Designing a minibinder for UPF0102 protein DRI52_02280

The target is UPF0102 protein DRI52_02280, from unclassified Chloroflexota.

Target sequence: MSRARKQLGQWGEDLAARYLQERGYVIRARNYRYSNVGEMDLVTERDGQLVFVEVRTRRGNAYGTPEESITSAKQARLAEVAQAYVQEHEWAGDWQIDVVAVELTPRGQLLRVTHLPNAIEGR

Starting binder sequence: QEEFDILLSAFLFNPDPDTFEQLIEAASKFGVSEALARLREVRPKIGTDEPSRIIFALLIEYIERRIR

This is the structural model for those sequences.
């Protein structure tokens, strides 16, 4: 993977994290991995609720939008990762899985952030 | 230093991840406290639209991480 391509992926996640922080979310973890099942891009908290976030980054509108569906298989993996985090940290409160879509120009300039609350069923 | 100021102007005009990384490295050479002071000076000139706010806040966050 080229340095520029790797950097744009990280850039999208950084932008999403900042976007959420501006809205009162606290970042608890980044790139939380559970075994060989999968990885959660961001684990956050706001108002006593744990909010897991899958970040979808797209470059250039000519290739489609970041809001495109996540496969059922990927959704199941994300749910399993979230459940593992909840169990590992003995979280007794409410929790959900959100999607944050980040749109960038081909040069990486931020065009739009779209937050889709509770977009993935975790239970 | 002029390197930091040049990179800052370029980044704010046309933000991209390569320039962002260079700016963070330049802040280390310039001095983290001095870089933050310069960012405070330019803050009033930055647009209040959401993309501009996110980008500027992210820059401050990353430079502050270099303090400790």
């Amino acid at each position: 993977m080229s340095r520029a391509r790797k950097q744009l992926g990280q850039w999208g996640e950084d932008l999403a994290a900042r976007y959420l922080q501006e809205r009162g979310y606290v970042i608890r973890a980044r790139n939380y991995r559970y075994s060989n099942v999968g990885e959660m891009d961001l684990v956050t908290e706001r108002d006593g609720q744990l909010v897991f976030v899958e970040v979808r980054t797209r470059r250039g509108n000519a290739y489609g939008t970041p809001e495109e569906s996540i496969t059922s298989a990927k959704q199941a993996r994300l749910a399993e990762v979230a459940q593992a985090y909840v169990q590992e940290h003995e979280w007794a409160g409410d929790w959900q899985i959100d999607v944050v879509a980040v749109e960038l120009t081909p040069r990486g300039q931020l065009l739009r952030v779209t937050h889709l609350p509770n977009a993935i069923e975790g239970r | 230093q002029e390197e930091f100021d040049i990179l800052l102007s370029a980044f704010l005009f046309n933000p991209d991840p390569d320039t962002f990384e260079q700016l963070i490295e330049a802040a280390s050479k310039f001095g983290v406290s001095e870089a933050l002071a310069r960012l405070r000076e330019v803050r009033p000139k930055i647009g209040t639209d959401e993309p501009s706010r996110i980008i500027f806040a992210l820059l401050i966050e990353y430079i502050e991480r270099r303090i400790r």

Every structure and every effect on binding described here comes from computation, not from an experiment.

Trial 1. Is binding to the target preserved, improved, or reduced following L58A? Prediction: Reduced. The mutation shortens a leucine in the binder's helix 4. Neither the starting design nor the mutant has a reliable placement on the target, so contacts cannot explain the loss.

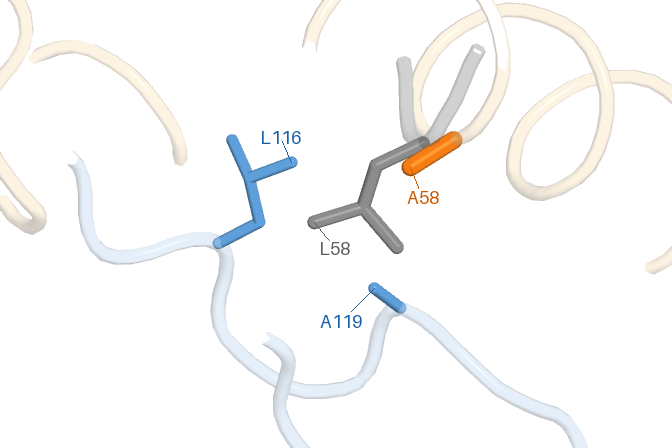
L58A near target Leu116 and Ala119, with the old binder overlaid on the new pose, the old side chain in gray, the new in orange and target residues in blue. Dashes in these pictures mark polar contacts in a single prediction; the text counts only contacts that most of the models share.

Trial 2. Is E21Q with L58N an upgrade over the best design so far? Prediction: No, it's a downgrade. The pair removes a charge from binder helix 2 and puts a polar amide in helix 4. The binder's placement remains uncertain.

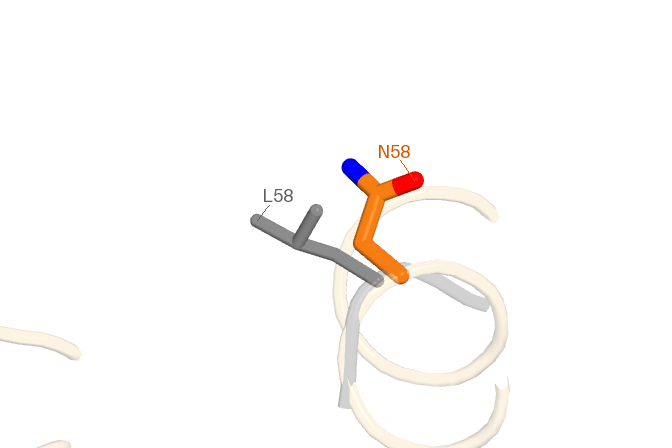
L58N, with the old binder overlaid on the new pose and no target residue near enough to draw.

Trial 3. If we introduce D16H and L58F, does binding go down? Prediction: Yes, it drops. Histidine replaces an aspartate in a binder loop, and position 58 gains a bulky ring. Again there is no trustworthy pose to interpret.

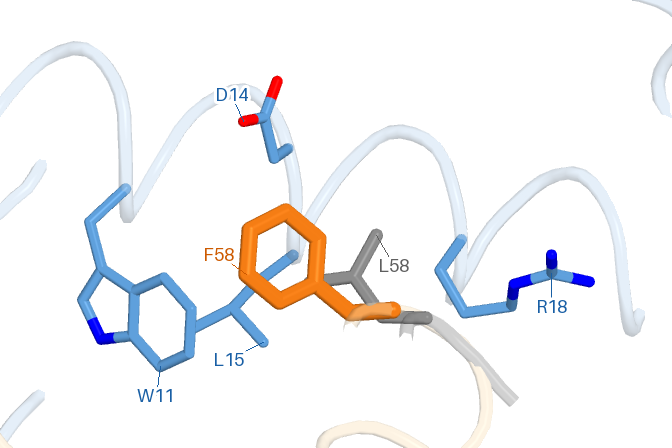
L58F with target Trp11, Asp14, Leu15 and Arg18.

Trial 4. Are D16Q and E61H together expected to increase affinity for the target? Prediction: No; a decrease is expected. The binder gives up negative charges in the loop and in helix 4, still without settling on a site. The starting design remains the best so far.

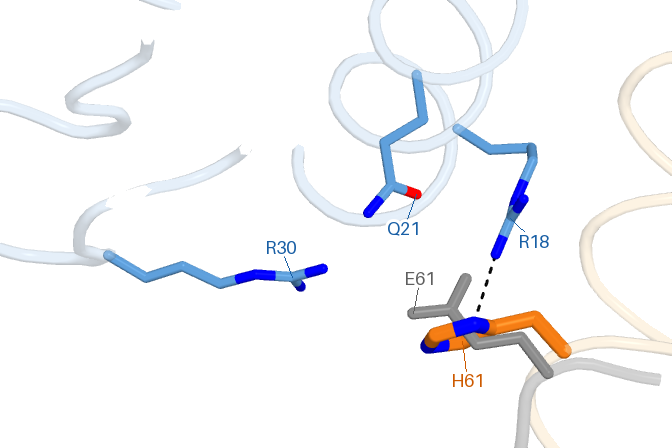
E61H with target Arg18, Gln21 and Arg30.

Trial 5. Consider P17V with I54L. Does the pair raise, lower, or preserve binding? Prediction: Raises it greatly. A well-defined pose appears. Val17, in binder helix 2, nestles against target Trp11, Leu104 and Gly108, and its backbone hydrogen-bonds to that of Gly108. Leu54, in binder helix 4, rests on target Tyr19. Unlike proline, valine has a backbone NH to donate, and leucine suits a helix better than isoleucine. Either change could matter, and both are carried forward.

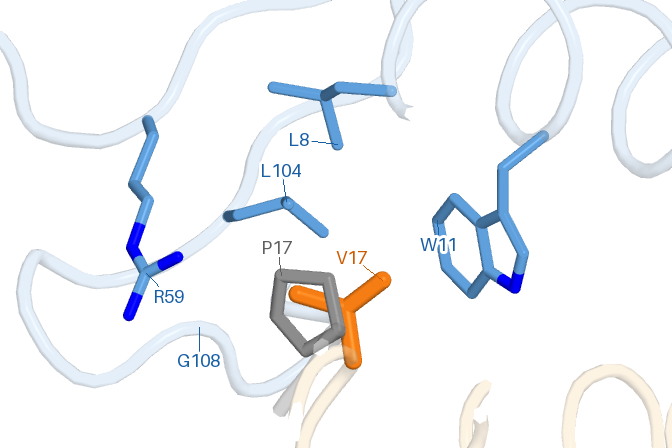
P17V with target Leu8, Trp11, Arg59, Leu104 and Gly108, the old binder overlaid on the new pose.

Trial 6. Is binding preserved, improved, or reduced following N14G and A57R? Prediction: Reduced. Binder loop residue Asn14 hydrogen-bonds to target Gln109, which glycine only grazes. In helix 4, binder Ala57 lies against target Arg18, whereas arginine forms a salt bridge with target Glu22. The new charge pair apparently fails to offset what is lost, though neither mutation is tested alone.

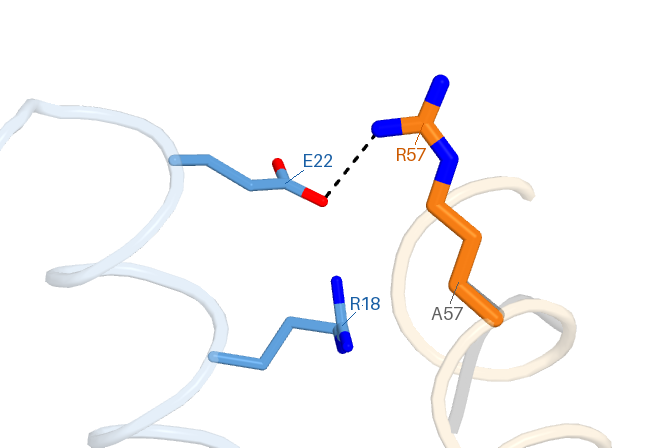
A57R with target Arg18 and Glu22.

Trial 7. Is L58A an upgrade now that the best design so far has a defined pose? Prediction: No, it's a steep downgrade. Binder Leu58 sits against Trp11, Asp14 and Leu15 on a target helix. With alanine, the binder can no longer be placed reliably, which suggests that the leucine is a hydrophobic anchor.

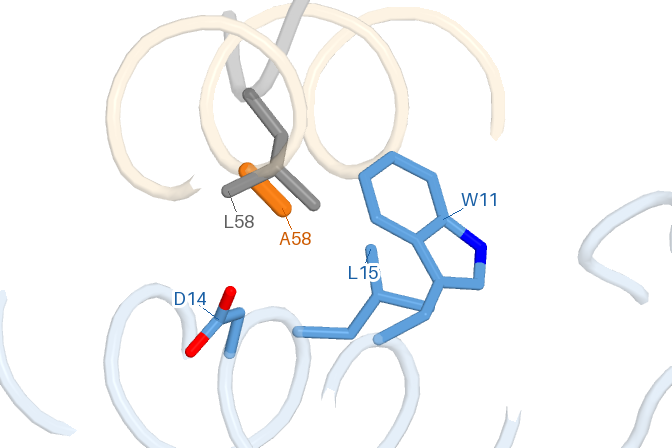
L58A with target Trp11, Asp14 and Leu15.

Trial 8. If we introduce L54I and E61Q, does binding go down? Prediction: Yes, it drops sharply. Before the change, binder Leu54 contacts target Tyr19, and binder Glu61, also in helix 4, forms a salt bridge with target Arg18. Afterwards the pose is uncertain. Isoleucine branches closer to the backbone and glutamine lacks the charge, so altered shape, lost attraction or both may be responsible.

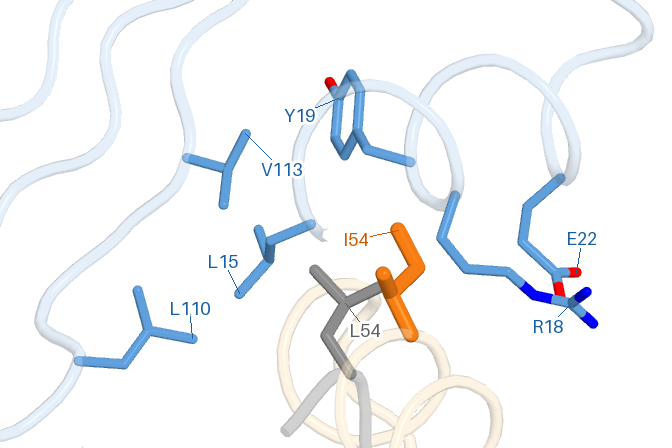
L54I with target Leu15, Arg18, Tyr19, Glu22, Leu110 and Val113.

Trial 9. Are F20Q and L58V expected to increase affinity? Prediction: No; a decrease is expected. In binder helix 2, glutamine still touches target Trp11 but lacks the aromatic face of Phe20. The shorter Val58 keeps target Asp14 and Leu15 while losing Trp11, so both mutations plausibly leave that tryptophan less well covered. Binder Arg43 also comes near the like-charged target Arg18. New contacts from binder Leu54 and Ile55 to target Leu110 do not appear to compensate.

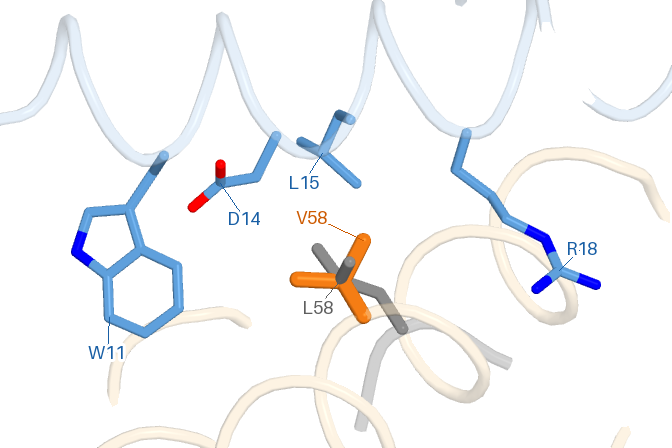
L58V with target Trp11, Asp14, Leu15 and Arg18.

Trial 10. Consider L58A with Y62R. Does the pair raise, lower, or preserve binding? Prediction: Lowers it greatly. Binder Ala58 loses target Trp11 and only brushes Asp14 and Leu15. Binder Tyr62, a turn further along helix 4, lies against target Trp11 and hydrogen-bonds to Asp14; arginine trades these for a salt bridge with Asp14. Since L58A alone causes a large predicted loss, this says little about arginine itself.

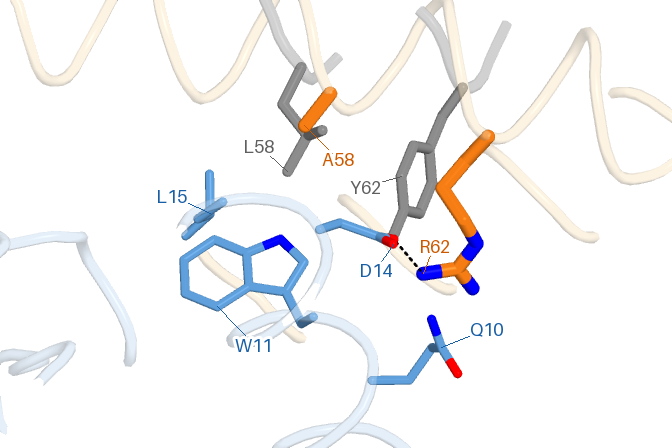
Y62R and L58A with target Gln10, Trp11, Asp14 and Leu15.

Trial 11. Is binding preserved, improved, or reduced following V17I and Y62F? Prediction: Greatly reduced. Binder Ile17 keeps the backbone hydrogen bond and the contact with target Trp11, and reaches Leu8, but no longer packs against Leu104 or Gly108. Binder Phe62, lacking a hydroxyl, cannot hydrogen-bond to target Asp14 and also loses Trp11, as does binder Leu58. A poorer fit at 17 or the missing polar partner for Asp14 could each contribute.

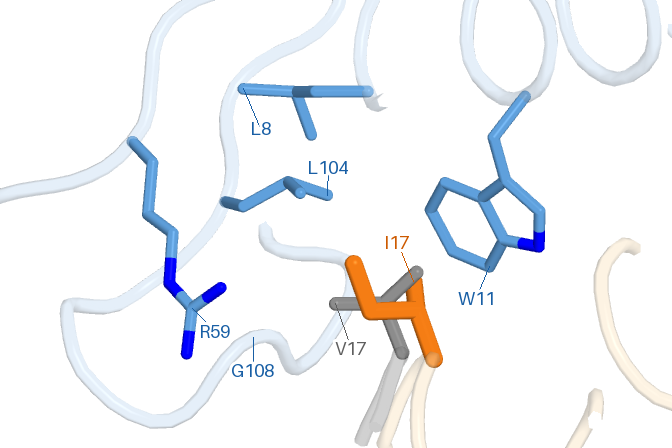
V17I with target Leu8, Trp11, Arg59, Leu104 and Gly108.

Trial 12. Is I55M an upgrade over the best design so far? Prediction: Yes, it's an upgrade. In binder helix 4, Ile55 touches target Trp11. Methionine keeps that contact and adds target Leu110, which binder Leu54 now meets too. The longer, more flexible side chain probably spans the space between these hydrophobic residues better. I55M is carried forward.

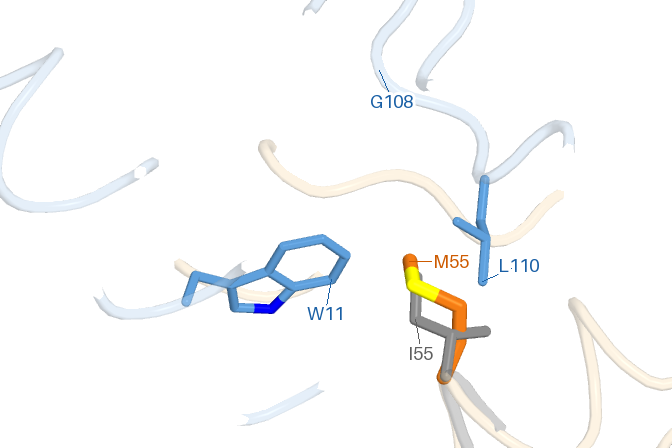
I55M with target Trp11, Gly108 and Leu110.

Trial 13. If we introduce E21I and Y62K, does binding go down? Prediction: No, it goes up. Glu21 in binder helix 2 has no consistent partner, whereas isoleucine packs against target Gln7. Binder Lys62 replaces tyrosine's packing and hydrogen bond with a salt bridge to target Asp14. Nearby, binder Val17 gains target Leu8, Leu54 trades target Leu110 for Leu15, and Leu58 loses target Trp11. The added nonpolar contact and the charge pair may both help, and both mutations are carried forward.

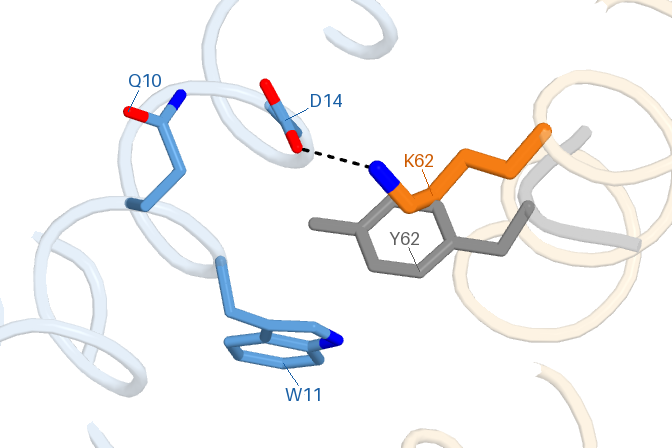
Y62K with target Gln10, Trp11 and Asp14.

Trial 14. Is L58A expected to increase affinity in this updated design? Prediction: No; a large decrease is expected. Binder Leu58 rests on target Asp14 and Leu15, while alanine touches Leu15 and Arg18. Binder Glu25 gains a hydrogen bond to target Gln7, yet such added contacts do not rescue the design. A methyl group probably leaves much of the leucine's space empty.

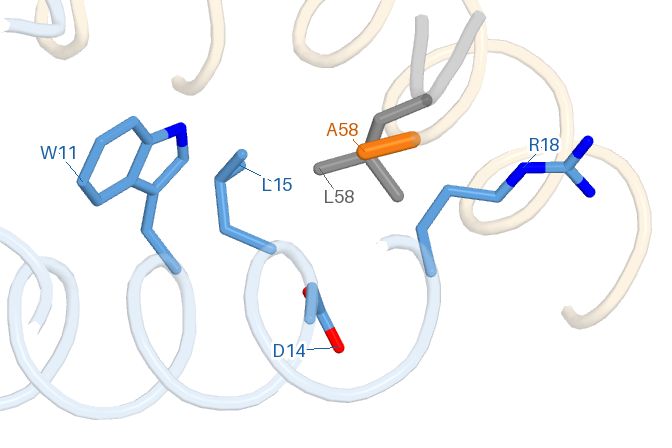
L58A with target Trp11, Asp14, Leu15 and Arg18.

Trial 15. Consider F20L with E61D. Does the pair raise, lower, or preserve binding? Prediction: Lowers it greatly. Binder Leu20 still touches target Trp11, and the shorter Asp61 retains the salt bridge with target Arg18. The differences lie around them: binder Val17 loses target Leu8, Ile21 moves from target Gln7 to Trp11, and Leu54 swaps target Leu15 for Leu110. The binder seems to sit differently.

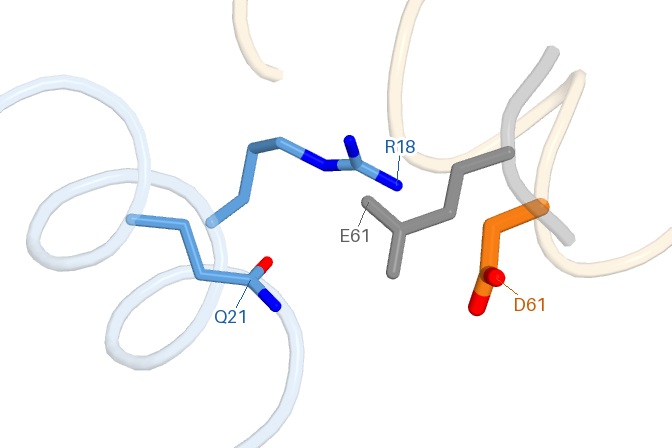
E61D with target Arg18 and Gln21.

Trial 16. Is binding preserved, improved, or reduced following F20L alone? Prediction: Greatly reduced. The same contacts shift as in trial 15, so F20L is enough to cause a large loss, and the effect of E61D stays unclear. Leucine, like glutamine earlier, touches target Trp11 without offering a flat ring. Binder Phe20 probably fits the tryptophan better and helps position its neighbors.

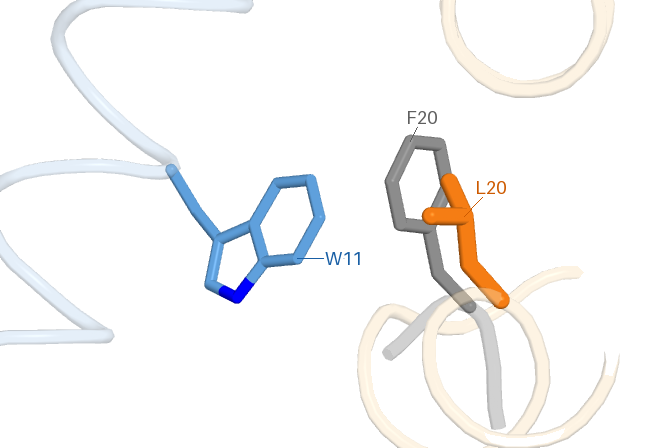
F20L with target Trp11.

Trial 17. Is L54S an upgrade over the best design so far? Prediction: No, it's a major downgrade. Binder Leu54 is tucked against target Leu15, Arg18 and Tyr19. Small, polar serine only skims target Leu15 and Leu110, and the salt bridge from binder Glu50 to target Arg23 disappears. Together with trial 8, this suggests that the site needs leucine's nonpolar bulk and perhaps its particular shape.

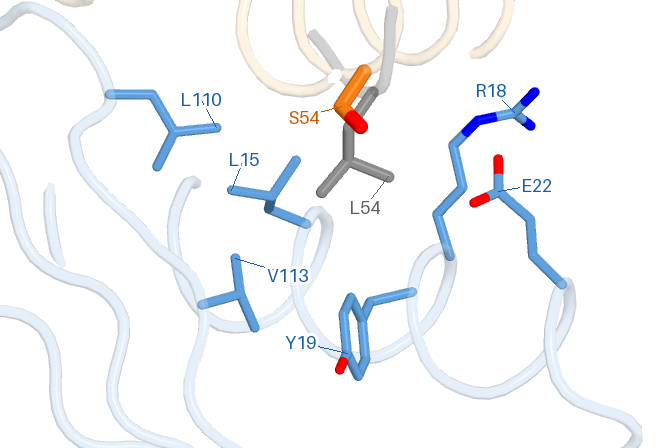
L54S with target Leu15, Arg18, Tyr19, Glu22, Leu110 and Val113.

Trial 18. If we introduce I24E, does binding go down? Prediction: No, it holds about steady. Neither isoleucine nor glutamate makes a lasting target contact from this position in binder helix 2, which likely explains the tolerance. The mutation is not kept.

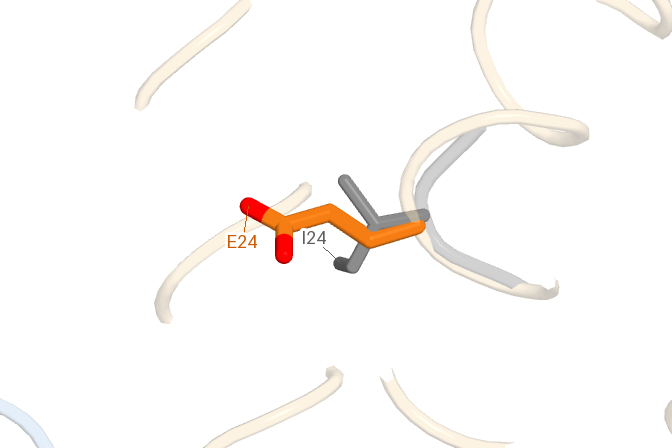
I24E, with no target residue near enough to draw.

The best design overall comes from trial 13 and carries P17V, E21I, I54L, I55M and Y62K. It has a well-defined modelled interface and is predicted to bind far better than the starting design.

Final binder sequence: QEEFDILLSAFLFNPDVDTFIQLIEAASKFGVSEALARLREVRPKIGTDEPSRLMFALLIEKIERRIR

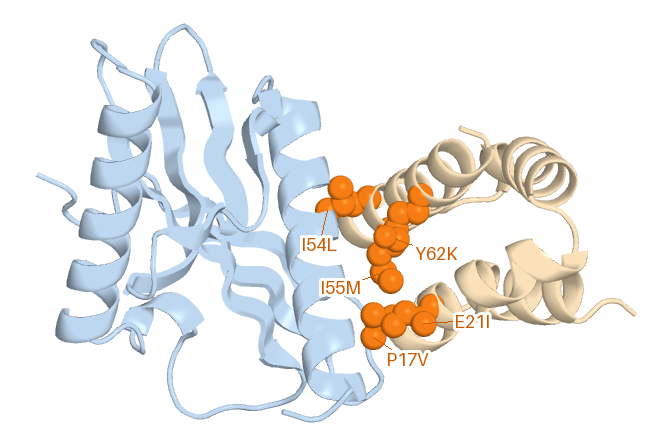
The final complex, with the target in pale blue, the binder in pale orange and side chains that differ from the start as orange spheres.

What does this target want from a binder? The predictions favor nonpolar side chains covering target Trp11, Leu15, Tyr19 and Leu110. Single mutations give the clearest support: leucine at binder positions 54 and 58, aromatic phenylalanine at 20, and flexible methionine at 55 to reach both Trp11 and Leu110. Supported only through paired mutations are a compact valine at binder position 17, with its backbone bonded to target Gly108, and a nonpolar isoleucine at 21 beside target Gln7.

Around this core, the favored design matches polar groups. Binder Lys62 pairs with target Asp14, binder Glu61 with target Arg18, and binder Asn14 with target Gln109. Further salt bridges join binder Asp18, Glu50 and Arg53 to target Arg59, Arg23 and Glu22, respectively, though none of these polar contributions is isolated.

The predictions argue against shrinking binder Leu54 or Leu58, replacing the ring of Phe20, or counting on a new salt bridge to make up for lost hydrophobic packing.